A binder for this site had to solve two chemical problems at once. The target, an RNA-binding S4 domain-containing protein from a candidate division TA06 bacterium, presented greasy leucine, isoleucine and aromatic side chains among arginines, lysines and acidic residues. Covering nonpolar surface is usually favorable, but pulling nearby charges out of water is costly unless they find partners.

The target sequence was: MRLDLFLKTSRLIRKRTFAKKVCDAGLVKVDGQNARPAKEIREGQTISIQTPTRLLEVKVVRIPKGNVSKNDAVSLYQIIKDEYQE

The starting binder was a nanobody: QVQLQESGGGLVQAGGSLRLSCAASGSTISSYRMGWYRQAPGKQRELVAHSFSSGIVQYADSVKGRFTISRDNAKNTVYLQMNSLKPEDTAVYYCNARDKDGLFFGDPYWGQGTQVTVSS

Computed backbone of the complex, before any changes:
């Protein structure tokens, strides 16, 4: 599954167009490496999103085959770190 | 638009317990992702616990097994039960709410915080 689609499907980011913008801005890393929206995501990888005000890191728990319900979206990842920067 | 007010902080000895409350007003929290964060002096504000609107909860590793987040939607209130407290749990604890937007975008709503001090 593409990174931008995973970010939307997991509801980490509400809109896919926003997910693409965040990736294109260099704010998203996969396993510590900057990642393009088209990056293929696999179970066990770490996705980090870093802005001037926040660091969010999640572990990919499951790759869905399609859309998931709001309730199931949280099961796709485990939050490793969620920090607000000063 | 939601307003949050924390209470229940204080001074407690190591090994003790406290229960924090976060009363919400202005909107119901039933569809909100609620959370507790904490900030010690000179450190960044860090996650303690999330309560998702689905009923799923997630904890920071440092508090897992000791802290329990819960909510009472009828009272529009979120709780943090803190057991087996350690001096490193000393911080200002903040309640946080996000509406049905995703984790990363949209404005968070914060309470003013409640001080927790754990003495050895």

Residues are numbered sequentially along each chain, without an antibody numbering scheme. All structures and all shifts in binding were computed predictions, and none was checked by experiment.

In the starting model, the nanobody's framework residues Tyr37, Leu47 and Trp110 lay against the target strand carrying Asp82 and Tyr84. Its CDR2 loop covered the target's Asn71, Val74 and Ile79, while Leu103, Phe104 and Phe105 of CDR3 rested on a largely hydrophobic patch. Each candidate was built on the baseline, the best design so far, and compared with it. Mutations always refer to the nanobody.

The first candidate, S31D+R98V, was about level with the baseline by the score. The binder's Arg98 had hydrogen-bonded to the target's Tyr84 while sitting near the target's Arg54, another positive charge. Valine gave up the bond and removed the repulsion, effects that may have cancelled. Position 31 only grazed the target's Lys70 either way.

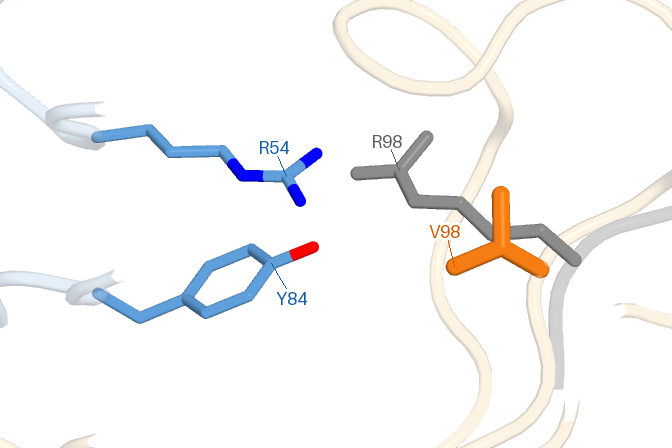
R98V beside the target's Arg54 and Tyr84, with the old side chain gray, the new one orange and target residues blue. Here and below, any dashes link polar atoms that lie close in one sampled model; the text counts only contacts that most of the models share.

Q58L+F105I also left the score essentially unchanged. In CDR2, leucine exchanged glutamine's hydrogen bonds to the target backbone at Tyr77 and Ile79 for packing against Val74 and Tyr77. In CDR3, Ile105 still reached the target's Ile13 and Phe18, suggesting that an aliphatic side chain could stand in for the ring.

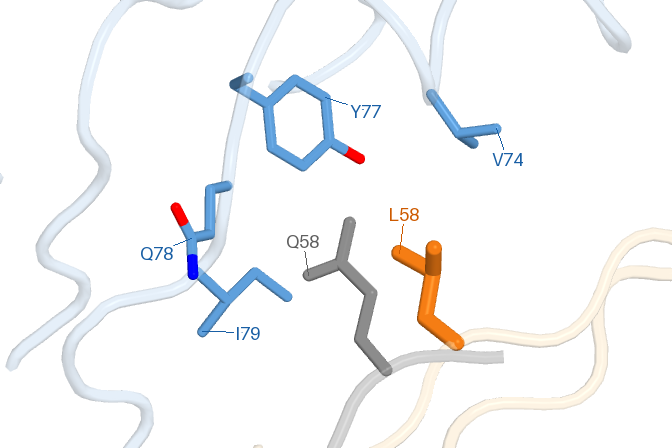
Q58L with the target's Val74, Tyr77, Gln78 and Ile79.

D101L was inferior by the score. The binder's Asp101 had no lasting target contact, whereas leucine leaned on the target's Arg14. Elsewhere, the binder's His50 lost its hydrogen bond to the target's Asp82. Hydrophobic bulk beside a charged loop residue apparently offered little.

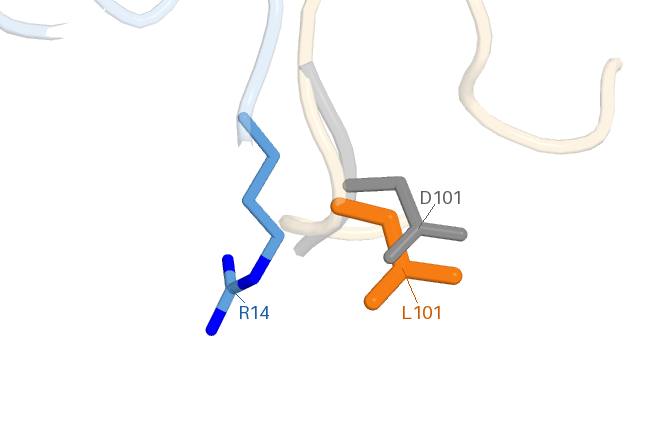
D101L with the target's Arg14.

With R98V+D99S, the score stayed about the same. Valine again shed both the bond to the target's Tyr84 and the like-charge pairing with its Arg54, consistent with an even trade. Position 99 made no stable contact as aspartate or serine.

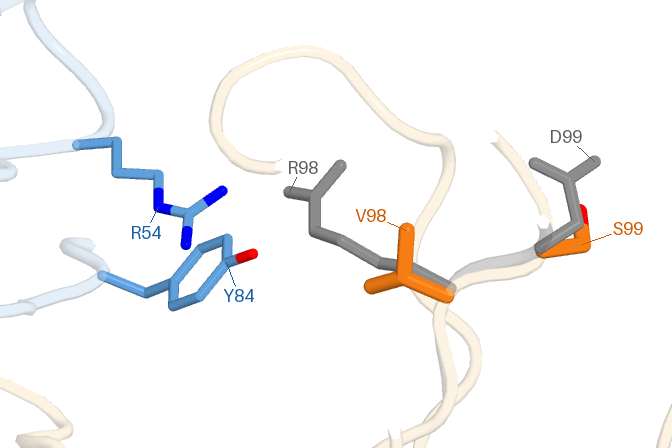
R98V+D99S with the target's Arg54 and Tyr84.

Next came S31Y+H50F+Q58W, which was far inferior by the score. Phe50 could not reproduce histidine's hydrogen bond to the target's Asp82 and scarcely reached its Ile79. Trp58 kept a bond to the target backbone at Ile79 but lost the one at Tyr77, and Tyr31 found no steady partner. Swapping polar groups for larger rings plausibly spoiled the fit along this strand, though no single mutation could be blamed.

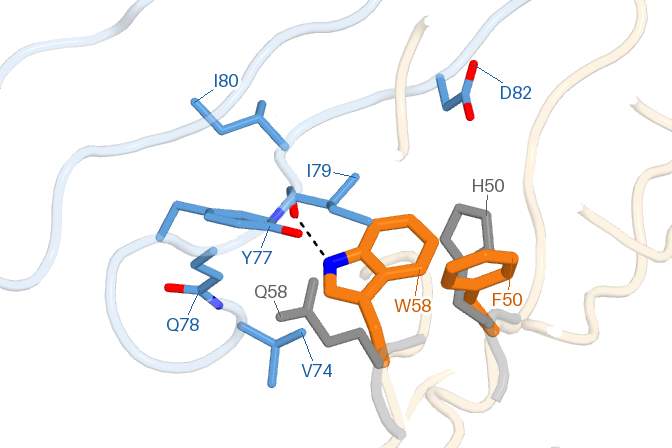
H50F+Q58W with target residues including Tyr77, Ile79 and Asp82.

I56S+K100W+F104S proved inferior by the score. Trp100 gained contacts with the target's Arg11 and Arg14, including a hydrogen bond to the Arg11 backbone. The serines, however, surrendered the packing of Ile56 on the target's Val74 and of Phe104 on its Ile49, Arg54 and Leu56. The lost hydrophobic cover probably outweighed the gain.

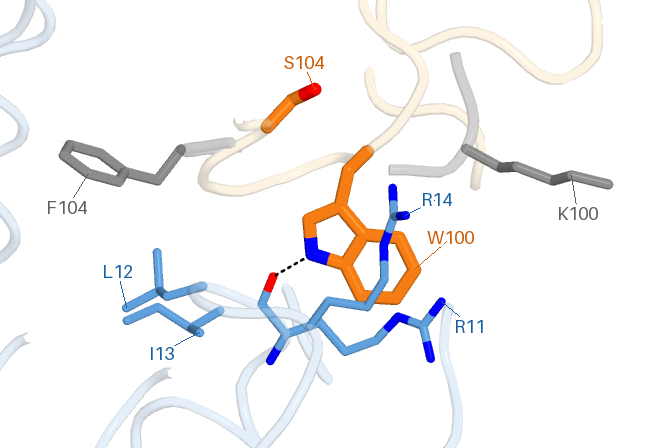
K100W+F104S near the target's Arg11 to Arg14, with the old binder laid onto the new pose.

S54D+D101S was likewise inferior by the score. Asp54 touched the target's Asn71 as serine had, and Ser101 merely brushed its Arg14. The binder's Lys100 now sat near the target's Lys70, and the binder's His50 let go of the target's Asp82, either of which might have contributed.

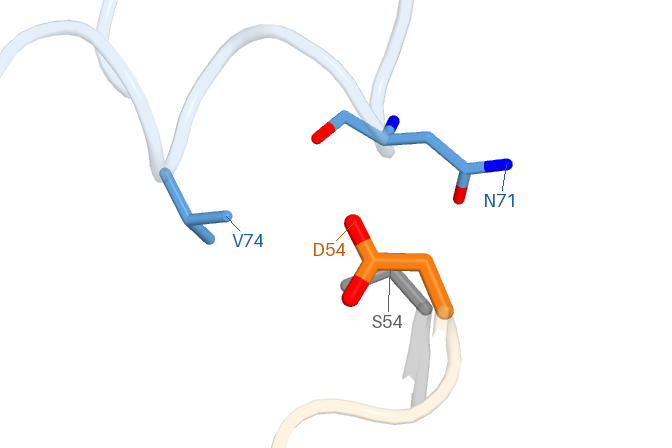
S54D with the target's Asn71 and Val74.

S53T+D99S was superior by the score and replaced the starting design as the baseline. Thr53 only skimmed the target's Lys70 and Asn71, and Ser99 had no steady partner, so direct contacts did not explain the result. CDR3 did rearrange its contacts: Leu103 met the target's Ile13 and Arg14, and Phe104 took over its backbone hydrogen bond to the target's Arg54. The benefit may have been indirect.

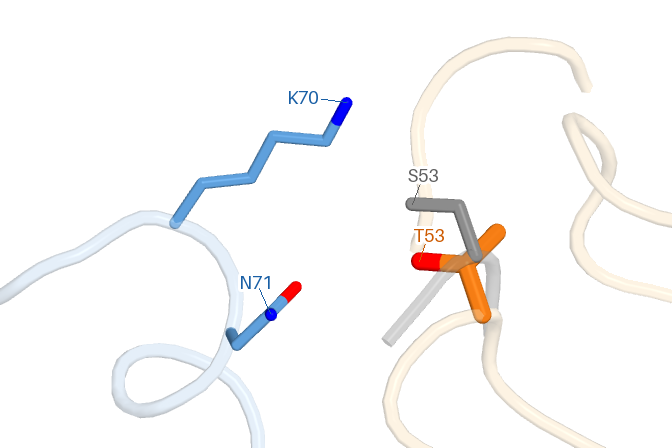
S53T with the target's Lys70 and Asn71.

Against this baseline, D101S+F105T was inferior by the score. The binder's Phe105 had been nestled among the target's Ile13, Phe18, Val22 and Thr51, while threonine reached only Arg14. Position 101 moved from the target's Val74, which aspartate had come to touch, to its Lys70. Since isoleucine had been tolerated at 105, threonine was perhaps too small and polar, although D101S could have shared the blame.

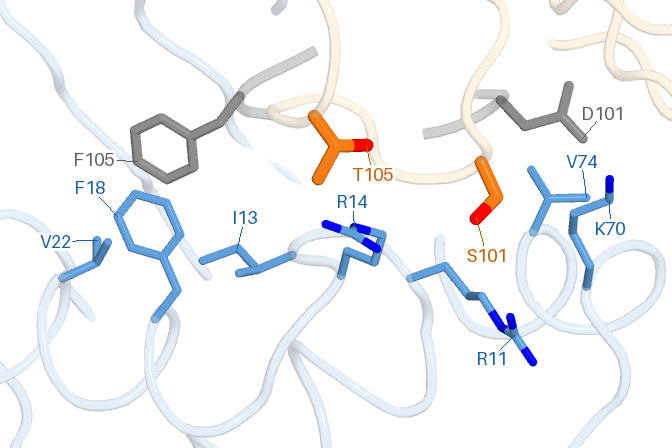
D101S+F105T with target residues including Ile13, Arg14, Phe18, Val22, Lys70 and Val74.

F52Y+D101H also came out inferior by the score. Tyr52 preserved the ring's contact with the target's Val74, while His101 left that valine for the target's Lys70. The binder's His50 and Gln58 each lost an interaction with the target's Ile79, which suggested a looser hold on that strand.

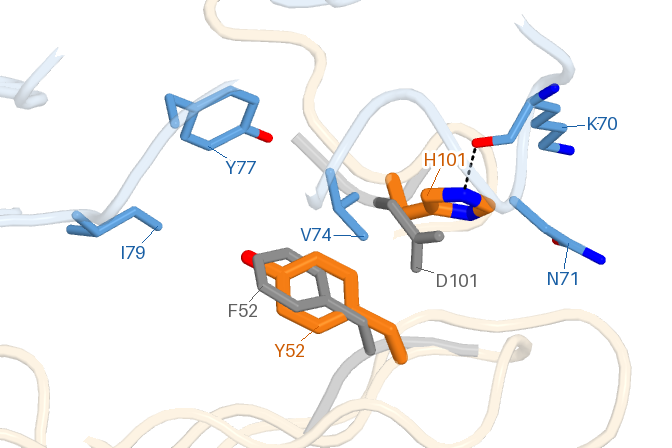
F52Y+D101H with target residues including Lys70, Val74 and Ile79.

The candidate R98K+D101G+G106D was superior by the score, and all three mutations were carried forward. Lys98 stayed near the target's Arg54 without the bond to its Tyr84, Gly101 made only glancing contacts, and Asp106 had no stable partner in this model. The binder's Leu103, however, gained backbone-to-backbone hydrogen bonds with the target's Arg11 and Leu12. Glycine permits backbone angles that other residues resist and may have helped the loop settle, but its effect was not isolated.

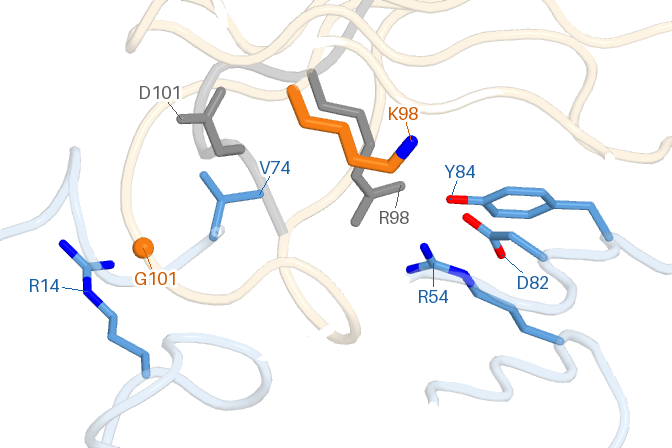
R98K+D101G with the target's Arg14, Arg54, Val74, Asp82 and Tyr84.

D107A made no appreciable difference to the score and was not kept. Neither aspartate nor alanine engaged the target, so this charge appeared dispensable.

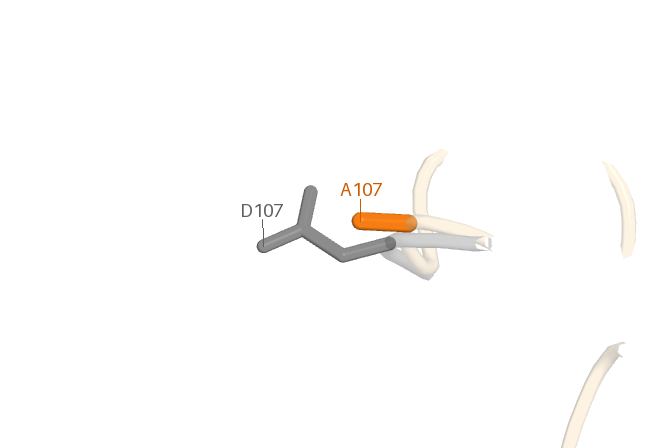
D107A, with no target residue close enough to be drawn.

P108S was superior by the score and joined the baseline. Both proline and serine lay at the edge of contact with the target's Tyr84. Nearby, the binder's Leu103 gained packing on the target's Leu56, and its Phe105 on the target's Ile49, while its Phe104 lost a backbone bond to the target's Arg54. Releasing proline's rigid ring may have let these hydrophobic residues seat better.

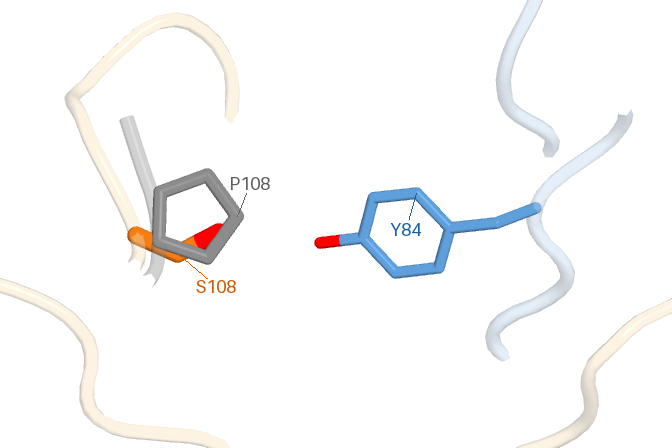
P108S with the target's Tyr84.

G101S+D106E was inferior by the score. In the current baseline, the binder's Asp106 formed a salt bridge with the target's Arg14. The longer glutamate hardly touched that arginine, and Ser101 packed against it instead. Either the broken bridge or the loss of glycine could have been responsible.

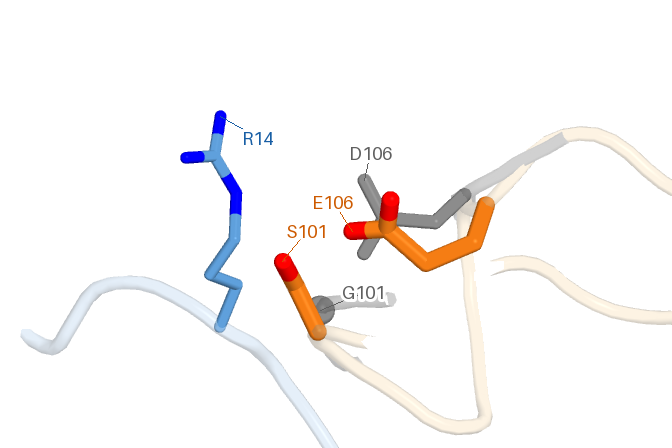
G101S+D106E with the target's Arg14.

S54T+D106V was on a par with the baseline by the score. Thr54 kept serine's contact with the target's Asn71, and Val106 abandoned the salt bridge to its Arg14. Unless threonine compensated, the bridge was worth little, which made G101S the likelier culprit in the previous candidate.

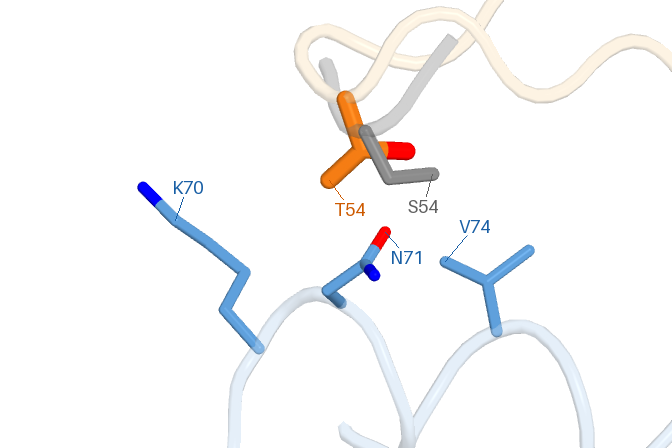
S54T with the target's Lys70, Asn71 and Val74.

G55D+D107A was superior by the score and became the baseline. Neither position had a steady target contact before or after, so any explanation was indirect. The binder's Arg33 gained a hydrogen bond to the target's Arg11 backbone, and its His50 and Phe52 gained packing on the target's Ile79 and Lys70, respectively, while some other packing was lost. D107A alone had been neutral, which pointed toward G55D, although that comparison predated P108S.

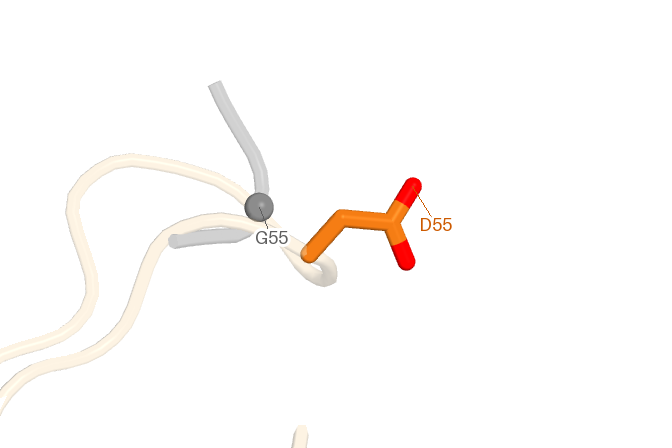
G55D, with no target residue near enough to be shown.

That candidate was the best overall. It carried S53T+G55D+R98K+D99S+D101G+G106D+D107A+P108S, was far superior to the start by the score, and had a confidently predicted interface.

Its sequence was: QVQLQESGGGLVQAGGSLRLSCAASGSTISSYRMGWYRQAPGKQRELVAHSFTSDIVQYADSVKGRFTISRDNAKNTVYLQMNSLKPEDTAVYYCNAKSKGGLFFDASYWGQGTQVTVSS

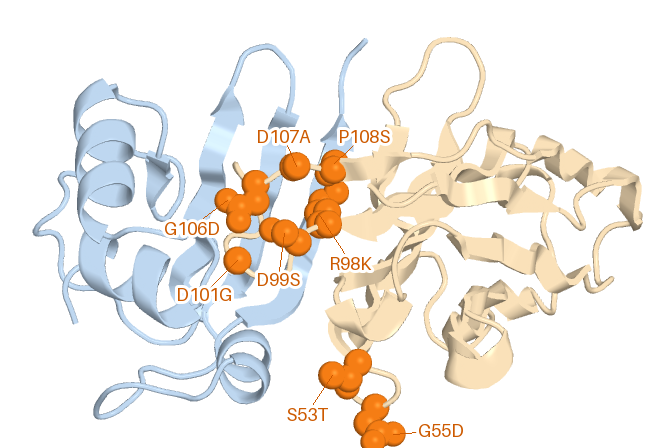
The whole final complex, with the target pale blue, the binder pale orange and side chains that differ from the start as orange spheres.

For this target, the predictions favored a hydrophobic CDR3 segment of Leu103, Phe104 and Phe105 covering the target's Leu12, Ile13, Phe18, Ile49 and Leu56, with its backbone hydrogen-bonded to the target's Arg11 and Leu12. In CDR2, the favored design kept nonpolar Phe52 and Ile56 over the target's Val74, with His50 and hydrogen-bonding Gln58 beside the target's Ile79. Framework Tyr37, Leu47 and Trp110 held the strand around the target's Asp82 and Tyr84, though they were never varied. Binder positions 98 and 106 seemed permissive, and leucine at 58 with isoleucine at 105 was tolerated.

The predictions disfavored candidates with small polar residues at binder positions 56, 104 or 105, larger aromatics at 50 and 58 together, or leucine, serine or histidine at 101, although most of these were tried only in combination. The gains in predicted binding came largely from positions that hardly touched the target, including glycine at 101 and serine at 108. What the predictions rewarded was keeping the hydrophobic anchors and adjusting the loop residues around them.